The target is a VRR-NUC domain-containing protein from Thermaceae.

Target sequence: MPGAMDIHSFRRRLAEAMSEAEIQQGIVRYLRATGWVVLEIKGNARRGGTVFQTKGIPDLYAVRKGRSLWLEVKRPGQRPRPEQEALHERLRQEGCEVHVIDGVEALERLL

Starting nanobody, numbered sequentially: DVQLQASGGGSVQAGGSLRLSCVASQNNLEKYRVGWYRQVPGSQRERVALIQRDRITYAGSVEGRFTISRDNAKNSIYLQMNNLKPEDSAVYYCRASYKDVYWGQGTQVTVSS

In silico complex, binder last:
């Protein structure tokens, strides 16, 4: 590694190198370790292996002590697709908390 | 960005009352989920009361004793706290959220036996 790097710069570079799936698993581990019930949203297989689910549904639903969060996980710098944004907005209009996060640090700012 | 200013905390004997106020820097607060949270040192913040449009919800521990209200003309939310108990002692925060989340500064509530 060229030169010394402080821990904040190192953590940022590591997060930027991680896949979305790796970022999501870190978020899930953090939430579960701090007492949240976490539901990971996956499409269900059907006959022929086709996955079916509502378009734009966030990646995670988390619940603790009457508080619930819909969480969309993205790599740093990525934005939700238009269909995701539309569903997020509709959910917010119905009173849900819906947030886009790119790691545990972003999650902690919500809590 | 929304800026929130909370006030009204203080010390009171058990059975007493306090009224918290939170003023927002922006009008158009109607779309936001607005509410009050409280925190005891060493714990996560706990939701106390929430308004979303016409829906109001309370934590079970405060239902019947606390009343949240909103005055959209004044961009303010309030928390009337009656029949206070020592376990209600905490720092109280107002919060507004939609896409982004905004927190007010805390106001201390202390209820003595």
């Amino acid at each position: 590694m060229p030169g010394a790097m402080d821990i904040h710069s190192f953590r940022r570079r590591l997060a930027e190198a991680m896949s979305e799936a790796e970022i999501q698993q870190g978020i899930v581990r953090y939430l579960r370790a701090t007492g949240w019930v976490v539901l990971e949203i996956k499409g269900n297989a059907r006959r022929g292996g086709t996955v079916f689910q509502t378009k734009g549904i966030p990646d995670l639903y988390a619940v603790r002590k009457g508080r619930s969060l819909w969480l969309e996980v993205k790599r740093p710098g990525q934005r939700p697709r238009p269909e995701q944004e539309a569903l997020h907005e509709r959910l917010r209009q119905e009173g849900c908390e819906v947030h886009v996060i790119d790691g545990v640090e972003a999650l902690e700012r919500l809590l | 960005d929304v800026q929130l200013q909370a006030s009204g905390g203080g010390s009171v004997q058990a059975g007493g009352s306090l009224r918290l106020s939170c003023v927002a820097s922006q009008n158009n607060l109607e779309k936001y989920r607005v509410g009050w949270y409280r925190q005891v040192p060493g714990s996560q913040r706990e939701r106390v009361a929430l308004i979303q449009r016409d829906r109001i919800t309370y934590a079970g521990s405060v239902e019947g004793r606390f009343t949240i209200s909103r005055d959209n003309a004044k961009n303010s939310i309030y928390l009337q706290m009656n029949n206070l108990k020592p376990e209600d002692s905490a720092v109280y925060y107002c919060r507004a959220s939609y896409k982004d989340v905004y927190w007010g500064q805390g106001t201390q509530v202390t209820v003595s036996s």

Every structure and effect we discuss is a computed prediction, and none has been confirmed by experiment.

## Step 1: position 99

After p.Lys99Ser, the binder shows a predicted gain in affinity over the starting design, our first reference. This CDR3 residue keeps its backbone hydrogen bond to target His99 but stops resting against target Arg92, and binder Tyr98 loses its backbone bond to that arginine. Lost contacts hardly explain a gain, but Ser99 enters the reference.

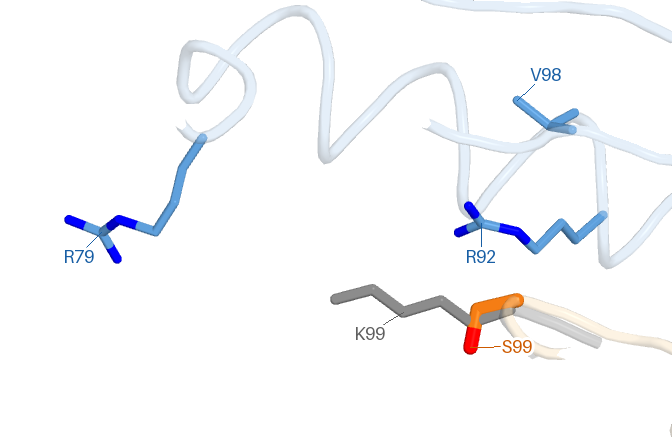
Here is p.Lys99Ser near target Arg92 and Val98, with the old side chain gray, the new one orange and target residues blue. In every panel, a dashed line is a polar contact in that particular model; only those that persist from model to model count as bonds in the text.

## Step 2: positions 95 and 101

We examine binding for p.Arg95Trp/p.Val101Tyr, and the predicted result is a large loss. In the reference CDR3, Arg95 makes a salt bridge with target Glu97 and a hydrogen bond to the backbone of target Leu110, whose surface meets binder Val101. The variant cannot be placed reliably, perhaps because of lost charge or added bulk, so we drop both substitutions.

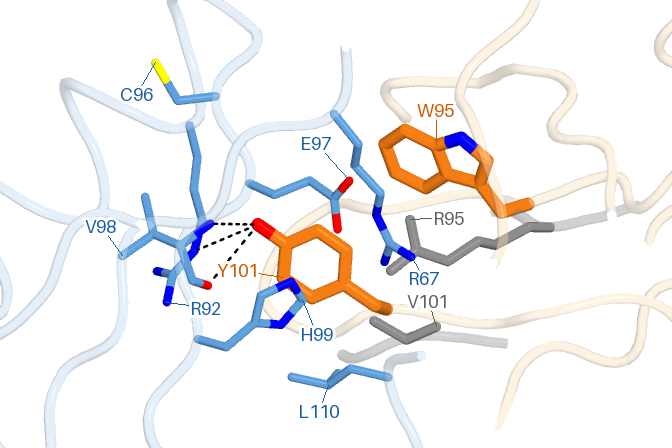
We see p.Arg95Trp/p.Val101Tyr with target Arg67, Glu97 and Leu110.

## Step 3: positions 97 and 98

The binder is changed by p.Ser97Thr/p.Tyr98Gln, and predicted binding is severely impaired. In CDR3, Ser97 only grazes target Glu97, whereas Tyr98 hydrogen-bonds to target Glu89 and lies against it and Arg92. Losing the ring is a plausible cause, though we have no trustworthy structure to check. The reference stands.

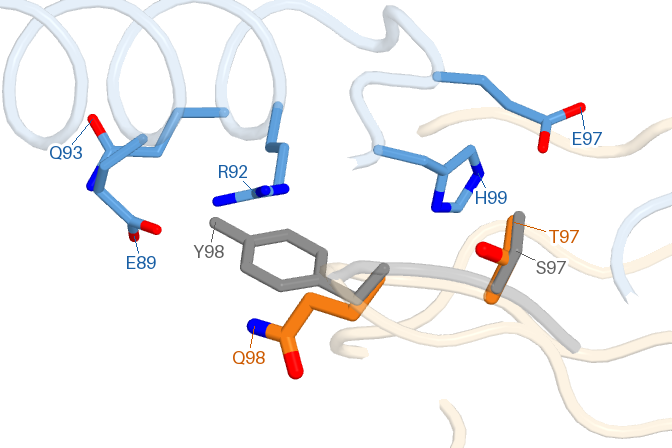
Overlaid on the reference pose, p.Ser97Thr/p.Tyr98Gln appears with target Glu89, Arg92 and Glu97.

## Step 4: position 99

We assess p.Ser99Asn, and the binder is predicted to fall far below the reference. Ser99 bonds to target His99 through its backbone, which asparagine could also do in principle. Yet no convincing complex emerges, and the contacts do not say why. We keep serine.

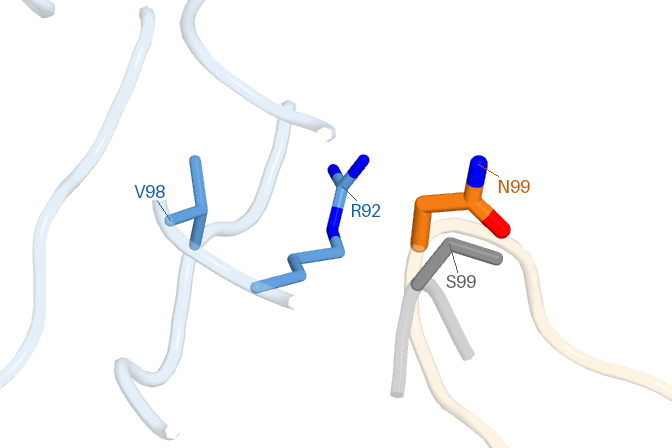
This is p.Ser99Asn beside target Arg92 and Val98.

## Step 5: positions 53 and 95

Here we examine p.Arg53Thr/p.Arg95Tyr, and predicted binding is diminished. In CDR2, the shorter Thr53 loses arginine's hydrogen bond to the backbone of target Gln93. Binder Tyr95 removes a like-charge encounter with target Arg67, but offers target Glu97 only a hydrogen bond in place of a salt bridge, and loses the bond to target Leu110. Contacts gained elsewhere apparently cannot compensate, and neither substitution is kept.

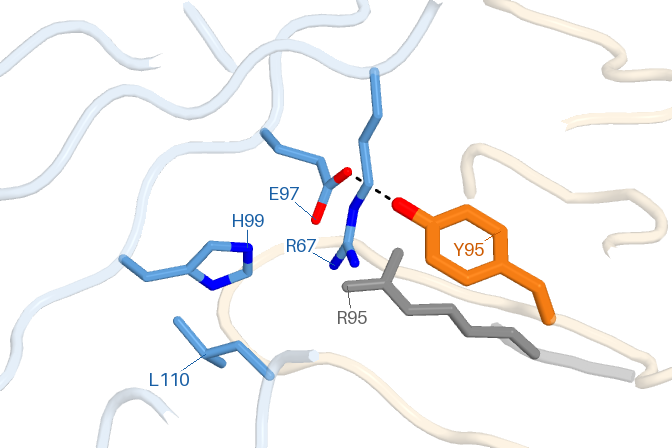
The view shows p.Arg95Tyr with target Arg67, Glu97 and Leu110.

## Step 6: positions 53 and 98

After p.Arg53Tyr/p.Tyr98Arg, the binder shows a large loss in predicted affinity. Its placement is uncertain, so we reason from the reference, where Arg53 bonds to target Gln93 and Tyr98 covers target Glu89 and Arg92. An arginine replacing that ring might be repelled by Arg92, but either substitution could be responsible. Both are discarded.

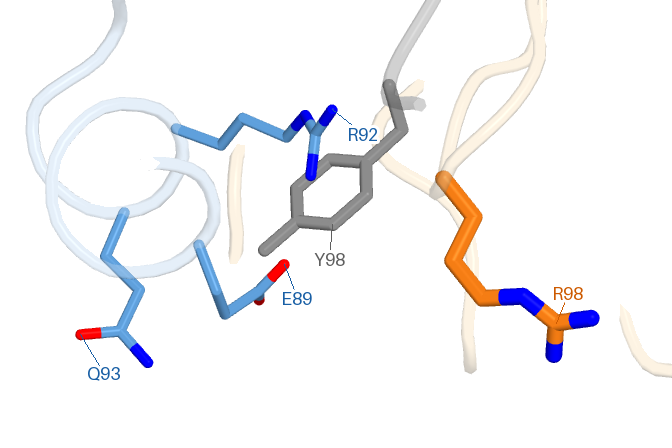
Here p.Tyr98Arg is drawn with target Glu89, Arg92 and Gln93.

## Step 7: positions 33 and 53

We examine binding for p.Arg33His/p.Arg53Lys, and the result is a predicted gain. In CDR1, Arg33 gives up a salt bridge with target Glu97 and a bond to the backbone of target Gly95. His33 instead bonds to the backbone of target Arg92 and nestles against Arg92 and Gly95.

Binder Lys53 touches target Gln93 without the former hydrogen bond, while binder Gln52 gains one to the Gly95 backbone. A more compact residue at 33 may suit this end of the target helix, though the credit belongs to the pair, which joins the reference.

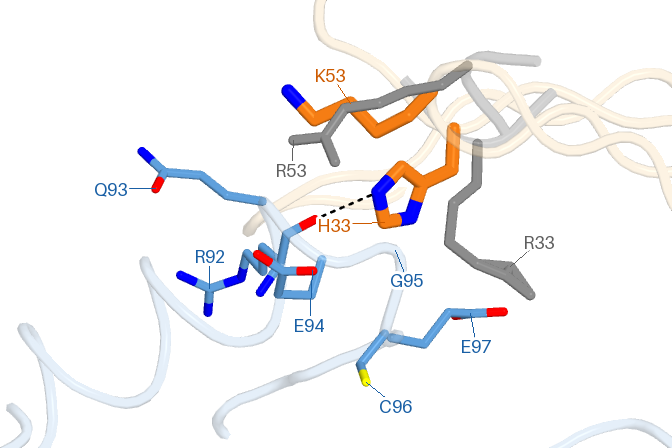
We see p.Arg33His/p.Arg53Lys along target Arg92 through Glu97.

## Step 8: positions 98 and 99

The binder is changed by p.Tyr98Leu/p.Ser99Arg, and a severe impairment of predicted binding follows. Leucine cannot reproduce the tyrosine's side-chain hydrogen bond to target Glu89, while arginine could retain the backbone bond to target His99. No dependable structure results, and the two effects cannot be separated. The reference is unchanged.

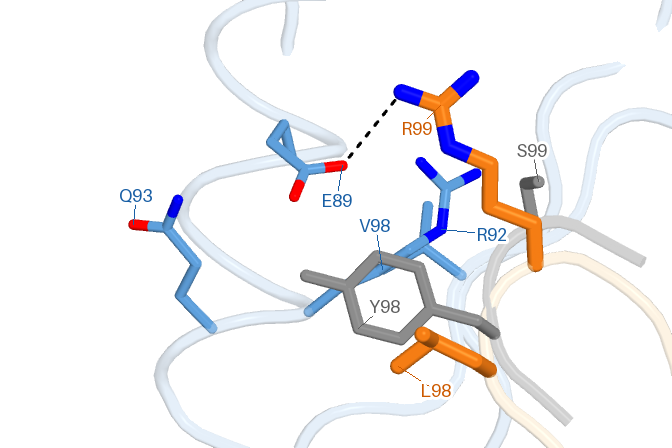
This is p.Tyr98Leu/p.Ser99Arg near target Glu89, Arg92 and Gln93.

## Step 9: positions 33 and 97

We assess p.His33Gln/p.Ser97Thr, and the binder is predicted to outperform the reference. Thr97, with its extra methyl group, sits against target Glu97, which serine only brushed. Gln33 loses histidine's bond to target Arg92 and just skims target Gly95 and Glu97. Elsewhere, binder Gln52 and Lys53 loosen their contacts, while framework Gln44 meets target Arg64.

The new packing may outweigh the losses, and we carry both substitutions forward. Threonine's acceptance here also points toward Gln98 as the trouble in step 3.

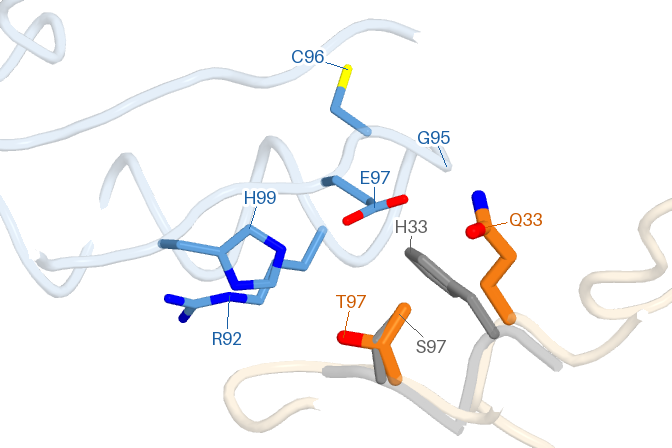
Target Arg92, Gly95 and Glu97 are shown around p.His33Gln/p.Ser97Thr.

## Step 10: positions 55 and 99

Here we examine p.Arg55Tyr/p.Ser99Gly, and modelled binding is greatly diminished, with no clear binding geometry. Arg55 in CDR2 scarcely reaches target Gly95, so it has little contact to lose. Glycine may loosen the CDR3 backbone that bonds to target His99, although the new tyrosine could also interfere. We keep neither.

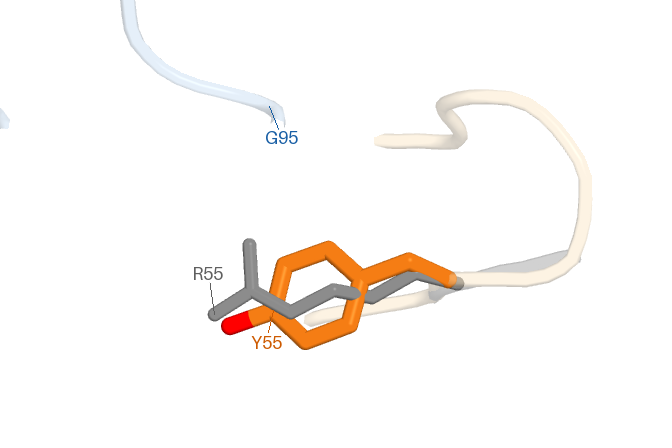
Laid onto the reference pose, p.Arg55Tyr is shown with target Gly95.

## Step 11: position 99

After p.Ser99Tyr, the binder shows a large loss in computed affinity. A rigid ring may fit poorly where the backbone must approach target His99, but the complex is too uncertain to confirm this. Serine stays in the reference.

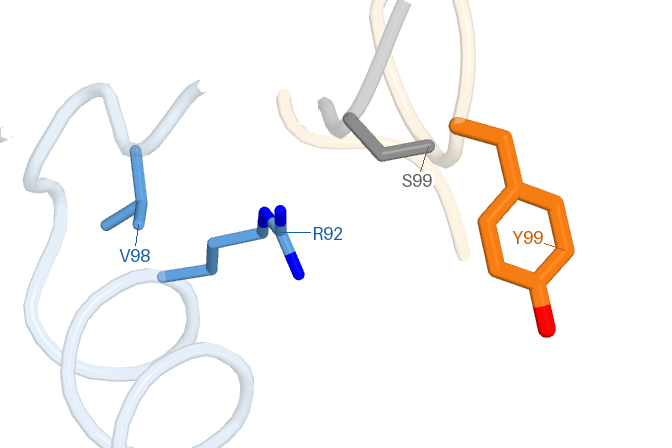
Here is p.Ser99Tyr with target Arg92 and Val98.

## Step 12: positions 53 and 98

We examine binding for p.Lys53Leu/p.Tyr98Leu, and the prediction is a large loss, without a settled pose. Binder Lys53 now has only marginal contact with target Gln93, whereas Tyr98 engages target Glu89 and Arg92 through packing and hydrogen bonds. Leu98 is shared with step 8, making it the likelier cause. The pair is dropped.

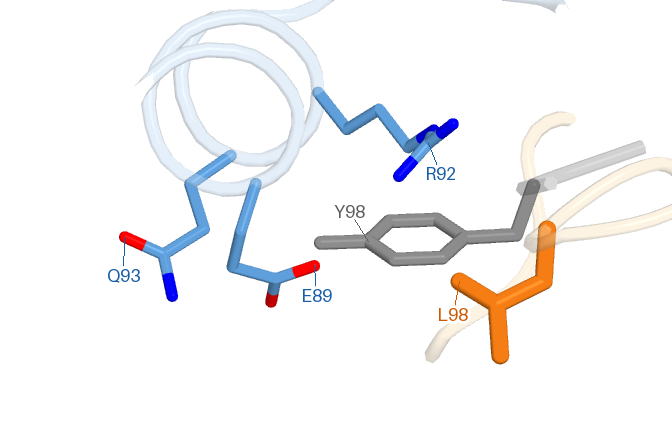
Superimposed on the reference pose, p.Tyr98Leu appears with target Glu89, Arg92 and Gln93.

## Step 13: positions 52 and 99

The binder is changed by p.Gln52Trp/p.Ser99Arg, and predicted binding is enhanced. Where Gln52 in CDR2 hardly reached the target, tryptophan lies against target Gln93 and Gly95 and hydrogen-bonds to the Gln93 backbone. Glycine, lacking a side chain, plausibly leaves room for the broad ring.

Binder Arg99 keeps the backbone bond to target His99, forms a salt bridge with target Glu85, and leans on target Arg92 despite their like charges. Binder Gln33 and Tyr98 also gain hydrogen bonds, to target Gly95 and Gln93 respectively. We cannot apportion the gain, and both substitutions enter the reference.

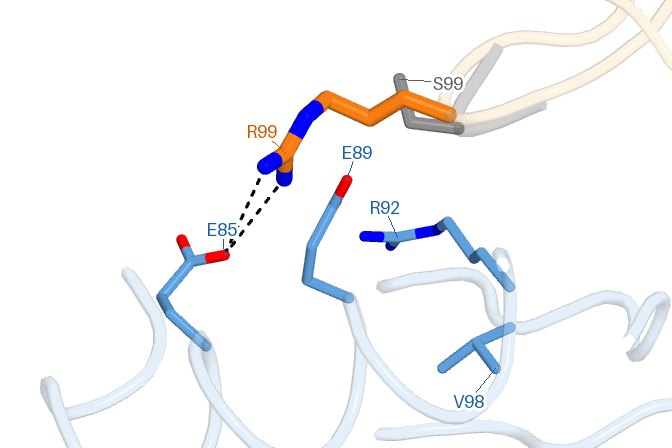
We see p.Ser99Arg with target Glu85, Glu89 and Arg92.

## Step 14: positions 52 and 101

We assess p.Trp52Asn/p.Val101Asp, and the binder is predicted to underperform the reference by a wide margin. Asparagine offers less surface to target Gln93 and Gly95, and aspartate would put a charge against hydrophobic target Leu110. Either could explain why no credible complex appears. We retain the reference.

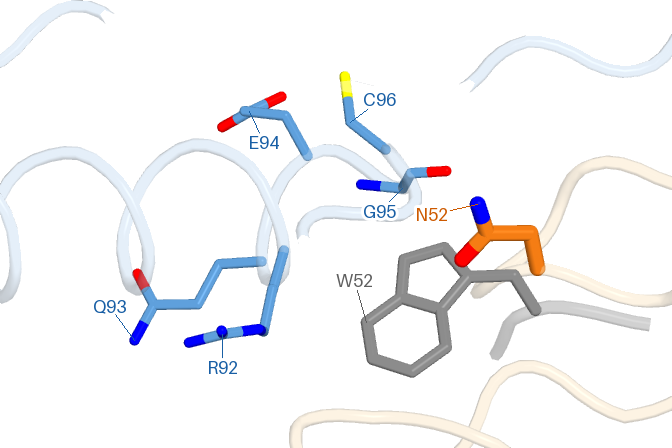
This is p.Trp52Asn beside target Gln93, Glu94 and Gly95.

## Step 15: positions 52 and 99

Here we examine p.Trp52Tyr/p.Arg99His, and predicted binding is sharply diminished. Tyrosine may not reproduce tryptophan's bond to the backbone of target Gln93, and histidine, shorter and mostly neutral, is unlikely to replace the salt bridge with target Glu85. With the pose unresolved, these remain inferences. Neither substitution is kept.

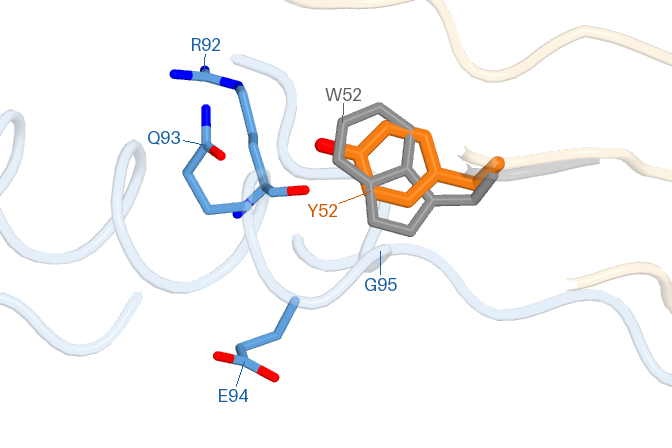
Placed on the reference pose, p.Trp52Tyr is drawn with target Arg92 through Gly95.

## Step 16: positions 95 and 98

After p.Arg95Lys/p.Tyr98Met, the binder shows a large loss in expected affinity and has no reliable placement. Lysine preserves the charge but may not span target Glu97 and Leu110 as arginine does. Methionine offers target Glu89 and Arg92 neither a ring nor a hydroxyl. The reference stands.

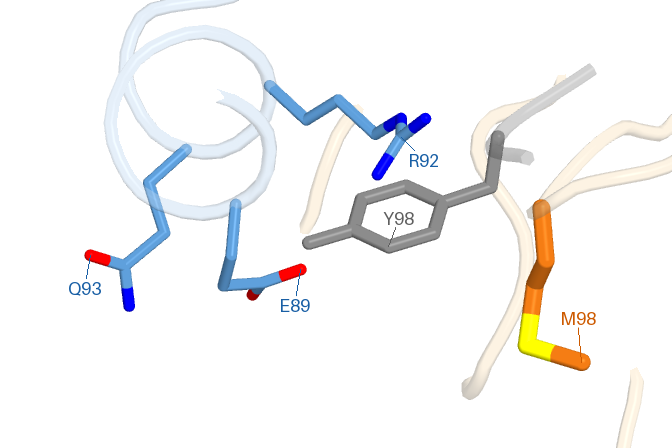
Here p.Tyr98Met appears with target Glu89, Arg92 and Gln93.

## Step 17: positions 55 and 95

We examine binding for p.Arg55Lys/p.Arg95Ser, and the computed result is a large loss. The first substitution conserves charge at a position that only brushes target Glu94, while the second removes the salt bridge to target Glu97. Suspicion therefore falls on Ser95, though its contacts cannot be established. We discard both.

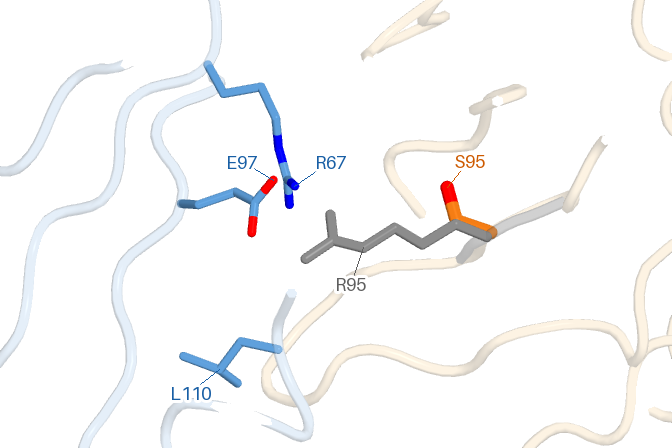
Overlaid on the reference pose, p.Arg95Ser is shown with target Arg67, Glu97 and Leu110.

## Step 18: positions 98 and 99

The binder is changed by p.Tyr98Gly/p.Arg99Pro, and predicted binding is severely impaired, leaving no well-defined complex. The side chains that engage target Glu85, Glu89, Arg92 and Gln93 are gone. Proline also lacks a backbone amide hydrogen and may disrupt the pairing with target His99. We keep the reference.

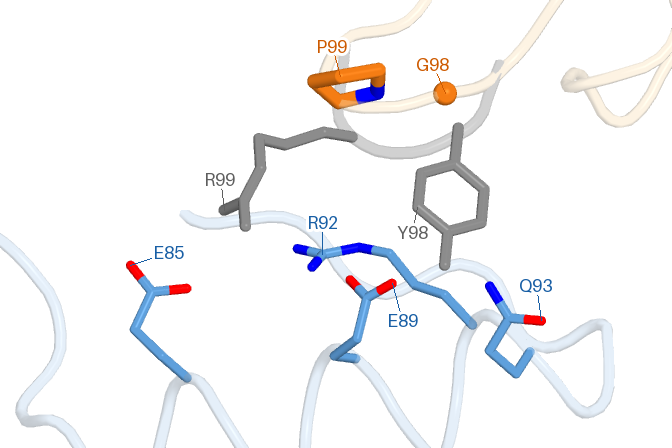
Laid onto the reference pose, p.Tyr98Gly/p.Arg99Pro appears with target Glu85, Glu89, Arg92 and Gln93.

## What the predictions favor

The best design comes from step 13 and is predicted to bind far better than the start, from which it differs by p.Arg33Gln/p.Gln52Trp/p.Arg53Lys/p.Ser97Thr/p.Lys99Arg.

Final sequence: DVQLQASGGGSVQAGGSLRLSCVASQNNLEKYQVGWYRQVPGSQRERVALIWKDRITYAGSVEGRFTISRDNAKNSIYLQMNNLKPEDSAVYYCRATYRDVYWGQGTQVTVSS

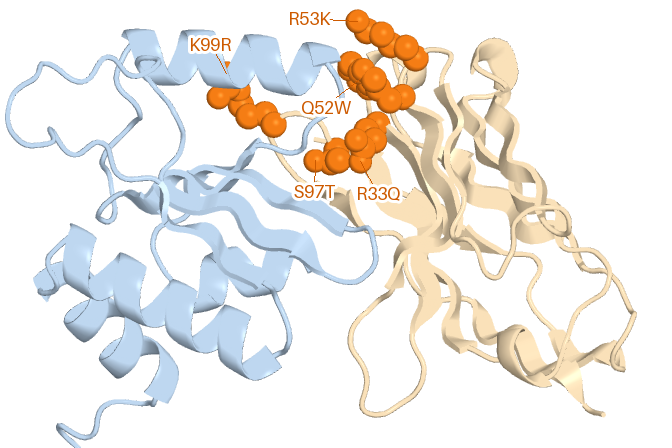
The whole complex shows the target in pale blue, the binder in pale orange, and side chains that differ from the start as orange spheres.

The predictions favor a CDR3 with Tyr98 lying across target Glu89 and Arg92, and Arg95 linking target Glu97 to the Leu110 backbone. Every replacement of either fares worse, though always alongside another substitution. Binder Thr97 adds compact packing, and Val101 and Trp103 give target Leu110 and Leu111 hydrophobic partners.

Binder position 99 needs its backbone bond to target His99 and follows no simple size rule. Serine beats lysine, asparagine and tyrosine, while arginine, reaching target Glu85, is favored together with Trp52.

Around target Gln93 and Gly95, the favored combination is a broad, hydrogen-bonding tryptophan at 52 with polar Gln33 and Lys53. Framework Tyr37 and residues 44 to 47 also engage the target near Arg64 and Arg67, but are never varied.

The predictions caution against removing the ring at 98 or the arginine at 95 and, on the evidence of paired substitutions, against shrinking Trp52, putting charge or bulk at 101, or placing glycine, proline or histidine at 99.